The target is a ClpS core domain-containing adaptor protein from the Bacteroidota/Chlorobiota group, possibly a single domain of it. The binder is a 119-residue nanobody.

Target sequence: MEEVKTFSGSGTGQDVERKLILFNSNHFWEEVITQLQKATGFDLVHCEQIAIIAHTKGKAVVKSGDMEDLMKIESILKEINLVTKIE

Starting nanobody: EVQLVESGGGLVQAGGSLRLSCAASGFTVSSSLMGWYRQAPGKQRVVVASIFISGITLYANSVKGRFTISRDNAKNTVYLQMNSLKPEDTAVYYCARFRLMNLDVPASWGQGTQVTVSS

The predicted pose of the binder on its target:
Amino acid sequence: MEEVKTFSGSGTGQDVERKLILFNSNHFWEEVITQLQKATGFDLVHCEQIAIIAHTKGKAVVKSGDMEDLMKIESILKEINLVTKIE
Amino acid sequence: EVQLVESGGGLVQAGGSLRLSCAASGFTVSSSLMGWYRQAPGKQRVVVASIFISGITLYANSVKGRFTISRDNAKNTVYLQMNSLKPEDTAVYYCARFRLMNLDVPASWGQGTQVTVSS
Repeated sequence: MEEVKTFSGSGTGQDVERKLILFNSNHFWEEVITQLQKATGFDLVHCEQIAIIAHTKGKAVVKSGDMEDLMKIESILKEINLVTKIE
Repeated sequence: EVQLVESGGGLVQAGGSLRLSCAASGFTVSSSLMGWYRQAPGKQRVVVASIFISGITLYANSVKGRFTISRDNAKNTVYLQMNSLKPEDTAVYYCARFRLMNLDVPASWGQGTQVTVSS
């Protein structure tokens, strides 16, 4: 006897998942790591991995998700003028 | 107010060893991405070793297995142990505090430390 919530399916109208991108910049490494931790809550290793990709490839995906969540994260990153974009 | 003072360079025979030191002030080494650049006469400056905040280390292929970067957080100092030295390791070595963009790190004061490896 199980209750089934079956509104899954067609017609949600949800937007495609977005990506928050961090670009390379002239910040000191530790400034970037501190701000990534503040903005995302990710641990040190995860934040360093993001920064390594931004360093080596010119840009890195910080997080994928809905626009509202990514805008909150982006606003914190921009407190120290990190260069970001939501795609 | 940030200073990095390199020492330990010198003249050494091929196959020999040297240990470079970088005493840092004005910031905390353990909370920074630190490393060593070198510049040989007529060549571009290249990063040979780095140590991340997490403690992970990376090396240029030309020095992997011969050079070891480390830090002593209590002394706020970074080291480069250079073993099995070759004439091609001849260069001025600079200690660096890295930026996200790996350009023009202003962390070396003075002239770096000269390493000369004779054949």

The site spans a strand (Leu22, Phe23), a loop (Asn24 to Phe28) and helical residues including Trp29, Glu30, Leu44, Glu48, Ile52 and His55. Numbering runs sequentially along each chain, not by an antibody scheme. Every structure and effect on binding here comes from computation, not experiment. Each variant is built on and compared with the best design so far, called the parent.

## Variant 1: S32Y/F52I

How does S32Y/F52I compare with the parent in affinity?

Prediction: It falls far short. In the parent, Ser32 grazes target Glu30, and Phe52 rests against target Trp29, Glu48 and Ile52. The variant cannot be placed reliably, so the lost ring and the bulky new tyrosine are both suspects.

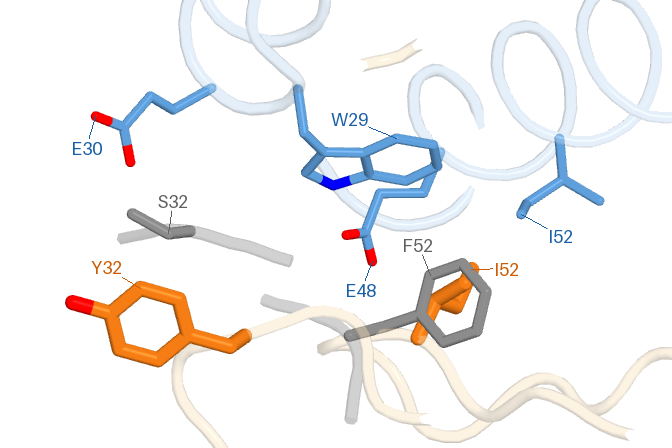
F52I and S32Y beside target Trp29, Glu30, Glu48 and Ile52, with old side chains gray, new ones orange and target residues blue. Dashes in these pictures mark polar contacts in a single prediction; the text goes by what most predictions agree on, which may be fewer bonds.

## Variant 2: L33N/I53V/S54D

Does L33N/I53V/S54D improve or worsen binding?

Prediction: It worsens it greatly. No dependable pose emerges. The parent's Leu33 and Ile53 both contact target Trp29, while its Ser54 hydrogen-bonds to target Glu48. Aspartate may repel that glutamate, though no mutation is tested alone.

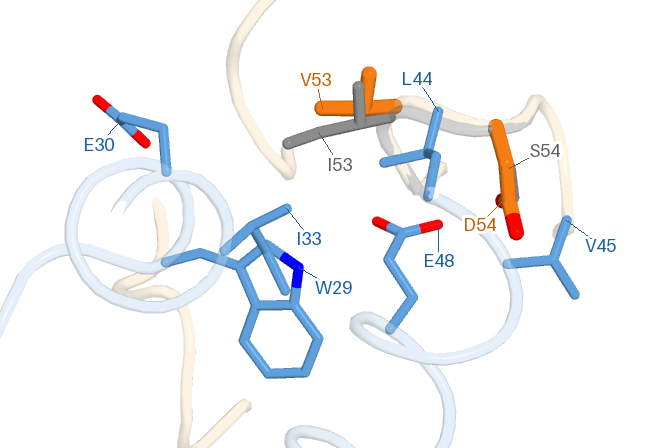
I53V and S54D, laid onto the parent's pose, near target Trp29, Leu44 and Glu48.

## Variant 3: S32N/I53S

How does S32N/I53S affect this binder?

Prediction: It probably underperforms the parent. Binder Ser53 adds a hydrogen bond to target Glu48 but surrenders isoleucine's packing against target Trp29, Glu30, Ile33 and Leu44, plausibly a poor trade. Binder Asn32 stays peripheral, and binder Arg97 loses its salt bridge to target Glu30.

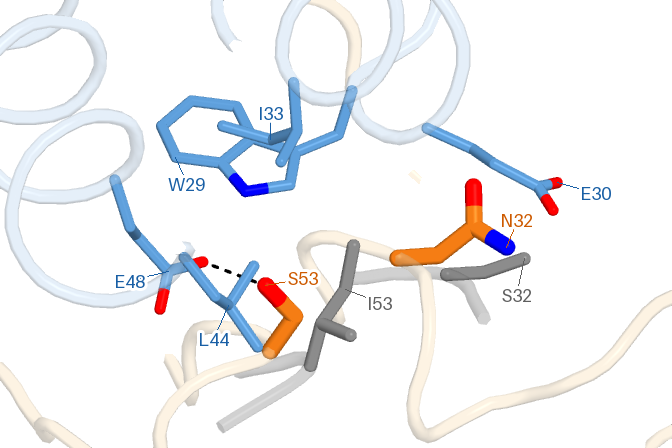
I53S and S32N with target Trp29, Glu30, Ile33, Leu44 and Glu48.

## Variant 4: S31A

Would S31A be a gain or a loss for binding?

Prediction: Neither one. Serine and alanine alike only brush target Glu30, suggesting the hydroxyl contributes little.

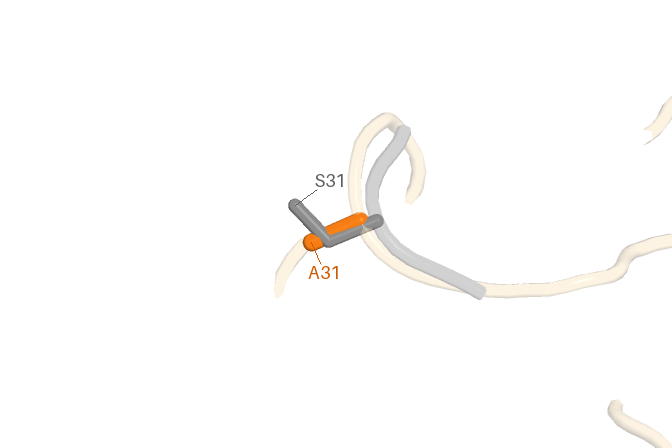
S31A, with no target residue close enough to draw.

## Variant 5: F52Y

Would swapping the parent for F52Y improve our binder?

Prediction: No, it's a lateral change. Either ring lies against target Trp29, Glu48 and Ile52, and the added hydroxyl finds no new partner. The binder keeps Phe52.

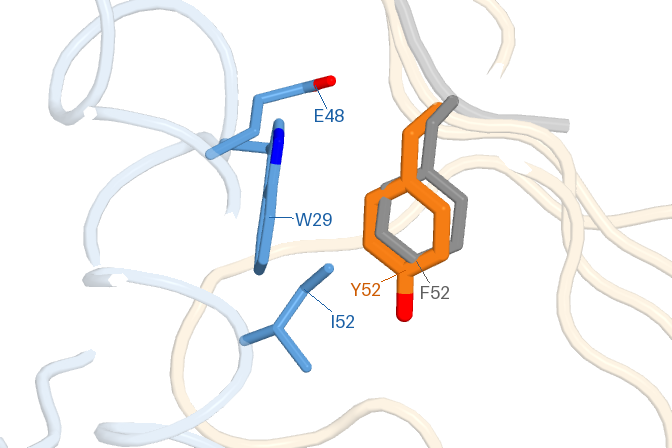
F52Y beside target Trp29, Glu48 and Ile52.

## Variant 6: L103T

How does L103T compare with the parent in affinity?

Prediction: It outperforms the parent. Neither residue at this CDR3 position holds a steady target contact. Elsewhere, binder Ile56 meets target Ile52, and binder Met101 loses a backbone hydrogen bond to target Asn24. These contacts do not clearly explain the gain. L103T is carried forward.

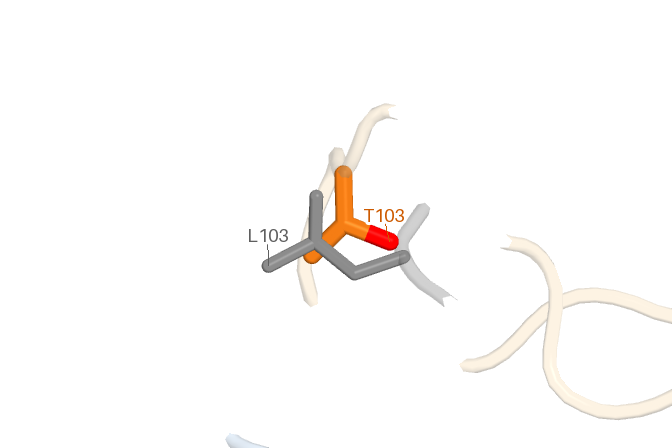
L103T, with no target residue within drawing range.

## Variant 7: L100N

Does L100N improve or worsen binding?

Prediction: Neither; it looks neutral. The parent's Leu100 nestles among target Asn24, Trp29, Val32, Ala51 and His55. In a shifted pose, asparagine instead hydrogen-bonds to the target's Asn26 backbone and touches its Phe28. Binder Met101 takes over the backbone bond to target His27, so rearrangement may compensate. The parent stays.

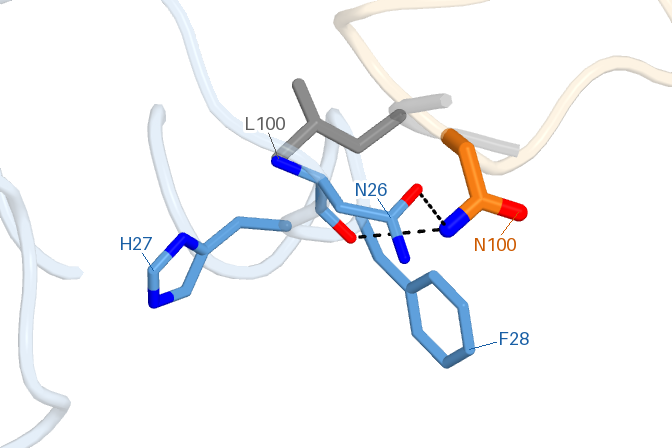
L100N near target Asn26, His27 and Phe28, with the parent laid onto the new pose.

## Variant 8: R97F/L100F

What does R97F/L100F do to this binder?

Prediction: It probably matches the parent. Binder position 97 loses its salt bridge to target Glu30 and its contact with target Phe28. Binder Phe100 only skims target His27 and Trp29, where leucine fits closely. Binder Met101 gains a backbone bond to target His55, but the contacts hardly explain why so much loss is tolerated. Neither mutation is kept.

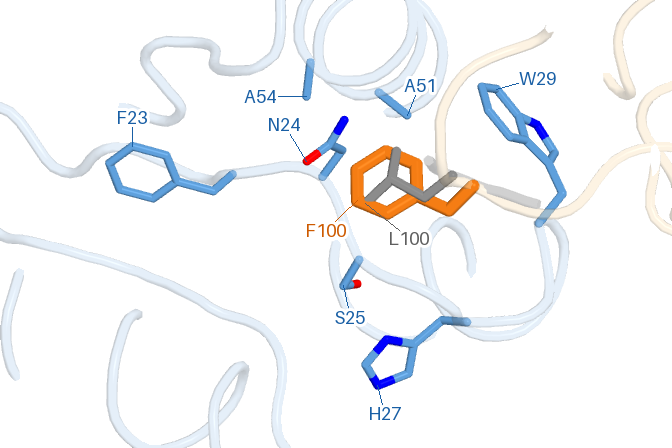
L100F amid target residues including Asn24, His27, Trp29 and Ala51.

## Variant 9: S31L/L100N/M101I

Would S31L/L100N/M101I be a gain or a loss?

Prediction: A loss. The pose shifts, moving binder position 101 from target Asn24 and Ser25 to Trp29 and His55. Binder Asn100 retains only glancing contacts, binder Arg99 lets go of target Asn26, and binder Leu31 stays marginal. Since L100N alone looks neutral, the cost presumably involves the other mutations or the combination.

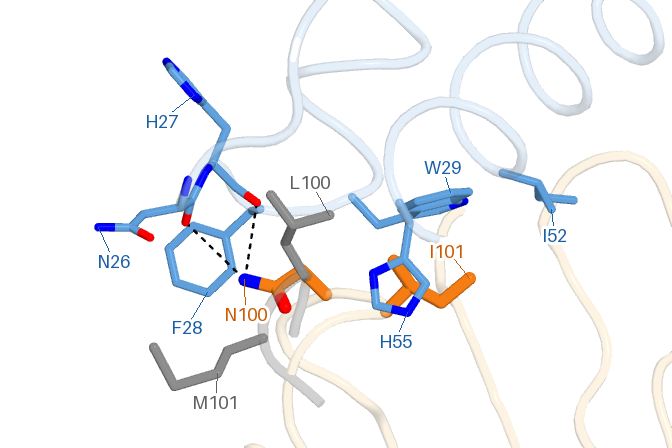
L100N and M101I near target Asn26, His27, Trp29 and His55, with the parent laid onto the new pose.

## Variant 10: L33I/M101I

Would swapping the parent for L33I/M101I improve our binder?

Prediction: Yes, an improvement. In a shifted pose, binder Ile101 leaves methionine's place by target Asn24 and Ser25 for Trp29, Val32 and Ala51, bonding through its backbone to target His27 and His55. That hydrophobic patch plausibly suits isoleucine. Binder position 33 keeps target Trp29 but loses His55. Neither mutation earns sole credit, and both are carried forward.

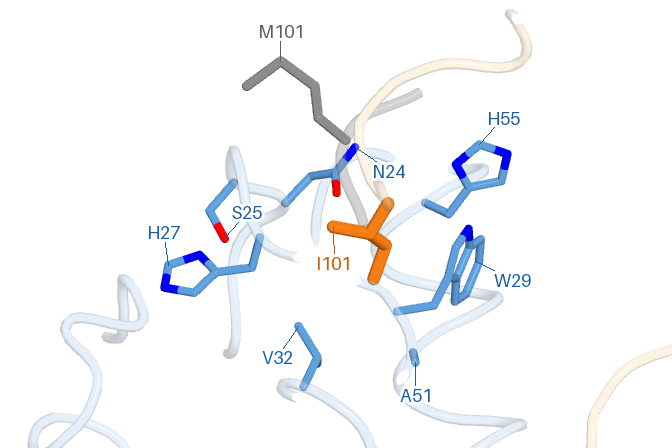
M101I with target Asn24, Ser25, His27, Trp29, Val32, Ala51 and His55.

## Variant 11: F98G

How does F98G compare with the parent in affinity?

Prediction: It falls short. Binder Phe98 only grazes target Trp29, whereas glycine forms a backbone hydrogen bond with it. However, binder Arg99 loses its own such bond, and binder Ser54 and Ile56 lose target Val45 and Ile52, respectively. The bond seems merely relocated, at some cost to the fit.

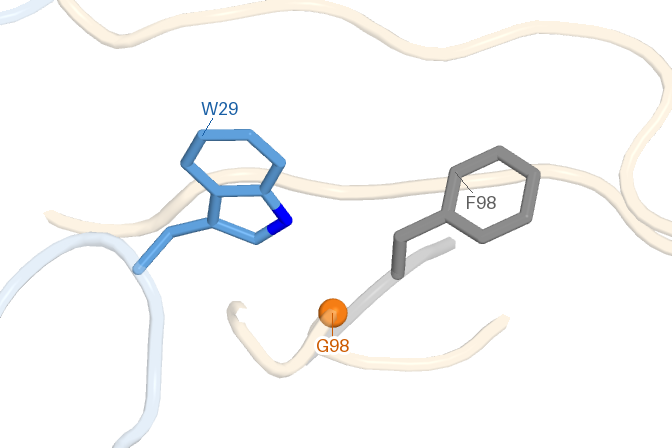
F98G beside target Trp29.

## Variant 12: S54I

Does S54I improve or worsen binding?

Prediction: It worsens it sharply. The variant has no trustworthy pose. The parent's Ser54 sits against target Leu44 and Val45 and hydrogen-bonds to target Glu48 through both backbone and side chain. Isoleucine removes the hydroxyl and probably crowds this spot.

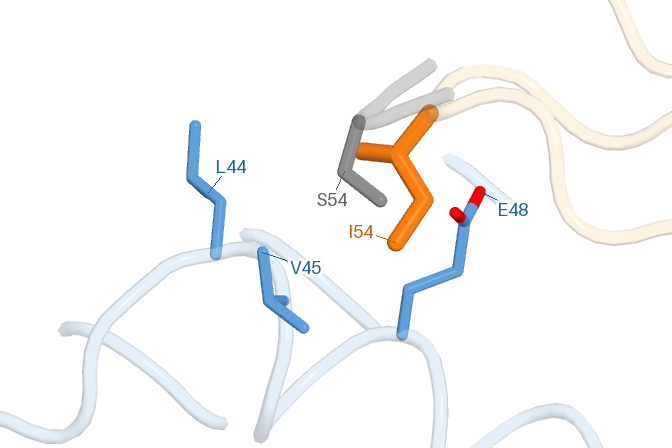
S54I with target Leu44, Val45 and Glu48.

## Variant 13: I33L/F98G/P106A

How does I33L/F98G/P106A affect this binder?

Prediction: It probably outperforms the parent by a wide margin. The pose shifts, and binder Gly98 again takes the backbone bond to target Trp29 from binder Arg99. Binder Phe52 gains target His55, and binder Ile53 gains target Trp29 and Glu30. The restored binder Leu33 still meets Trp29, while position 106 has no steady contact before or after.

F98G alone is unfavorable, so context appears decisive; perhaps removing proline lets CDR3 settle differently. All three mutations are carried forward.

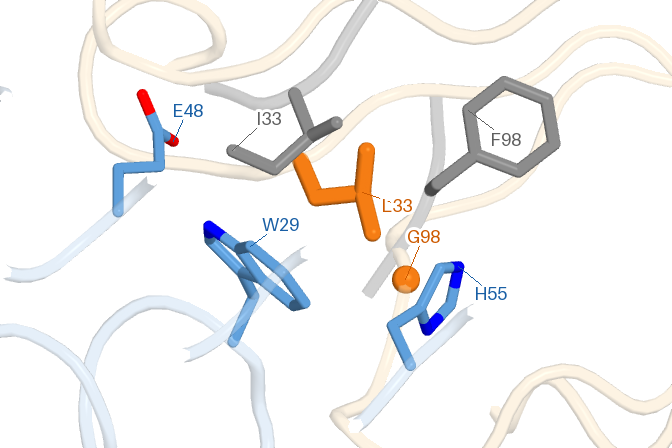
I33L and F98G near target Trp29, Glu48 and His55.

## Variant 14: R99Y/L100N/N102L

Would R99Y/L100N/N102L be a gain or a loss?

Prediction: A large loss. As the pose shifts, binder Tyr99 gives up arginine's hold on target Asn26, His27 and Phe28. Binder Asn100 abandons leucine's hydrophobic partners, target Leu22, Trp29, Val32 and Ala51. Binder Leu102 lacks asparagine's hydrogen bond to target His55. New contacts along the target loop apparently cannot compensate.

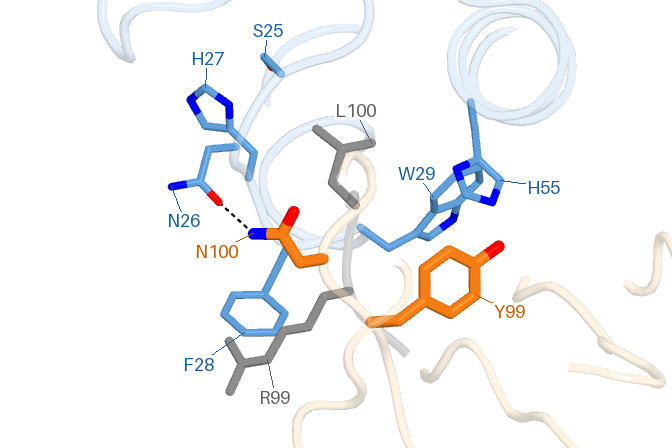
L100N and R99Y near target Asn26, Phe28, Trp29 and His55, with the parent laid onto the new pose.

## Variant 15: S32K/L33G/L100V

Would swapping the parent for S32K/L33G/L100V improve our binder?

Prediction: No, a major setback. Binder Lys32 reaches target Glu30 better than serine does, but binder Gly33 scarcely meets target Trp29. Binder Val100 keeps leucine's backbone bonds yet loses target Leu22, Asn24 and Ala51. Thinner hydrophobic packing at either position is a plausible cause.

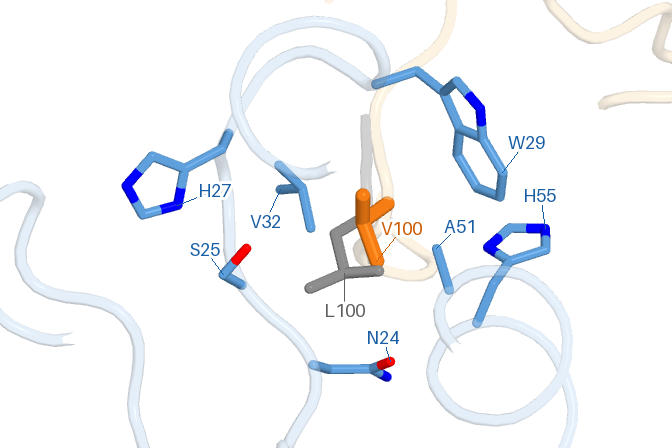
L100V amid target residues including Asn24, Trp29, Val32, Ala51 and His55.

## Variant 16: F52W/N102D

How does F52W/N102D compare with the parent in affinity?

Prediction: It falls far short. The parent's Phe52 and Asn102 both touch target His55, the latter with a hydrogen bond. Tryptophan may be too large, or aspartate's charge unwelcome, but without a reliable pose the cause stays open.

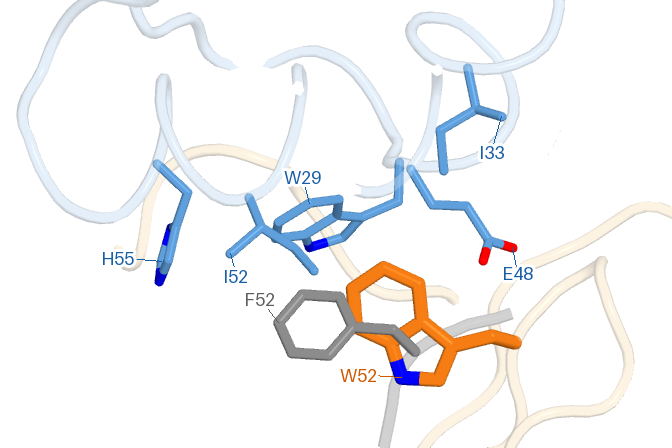
F52W with target Trp29, Ile33, Glu48, Ile52 and His55.

## What the target wants

The best design is variant 13, predicted to bind far better than the start. Its net mutations are F98G/M101I/L103T/P106A, and its interface is modelled with confidence.

Final nanobody: EVQLVESGGGLVQAGGSLRLSCAASGFTVSSSLMGWYRQAPGKQRVVVASIFISGITLYANSVKGRFTISRDNAKNTVYLQMNSLKPEDTAVYYCARGRLINTDVAASWGQGTQVTVSS

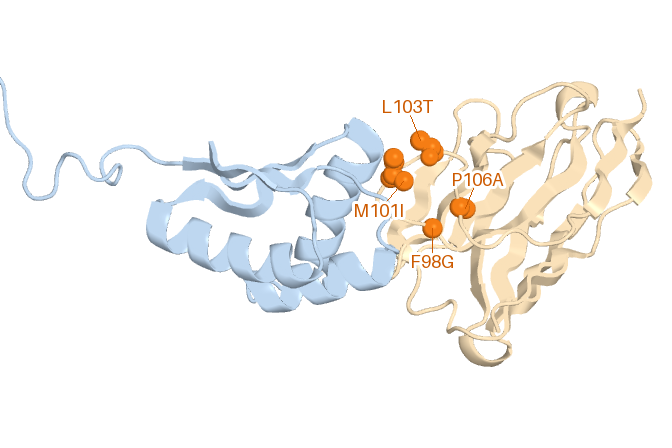
The final complex, with the target pale blue, the binder pale orange and side chains that differ from the start as orange spheres.

The predictions favor hydrophobic cover around target Trp29, supplied by binder Leu33, Phe52, Ile53 and Leu100. Binder position 52 accepts phenylalanine or tyrosine, while 54 favors a small hydrogen-bonding serine facing target Glu48. The patch at target Val32 and Ala51 appears to suit an aliphatic side chain, from binder position 100 or 101 depending on the pose.

In the favored CDR3, the backbones of Gly98, Leu100 and Ile101 bond to target Trp29, His27 and Ser25, respectively, though glycine is favored only alongside other mutations. Binder Arg99 lies along the target loop, and binder Asn102 hydrogen-bonds to target His55. Binder Arg97 pairs with target Glu30, but looks dispensable in an earlier parent.

The predictions argue most directly against bulk at binder position 54. Less certainly, because these mutations come in groups, they discourage an acid at 54 or 102, small or polar replacements at 33 and 53, isoleucine or tryptophan at 52, and replacing 99, 100 and 102 together.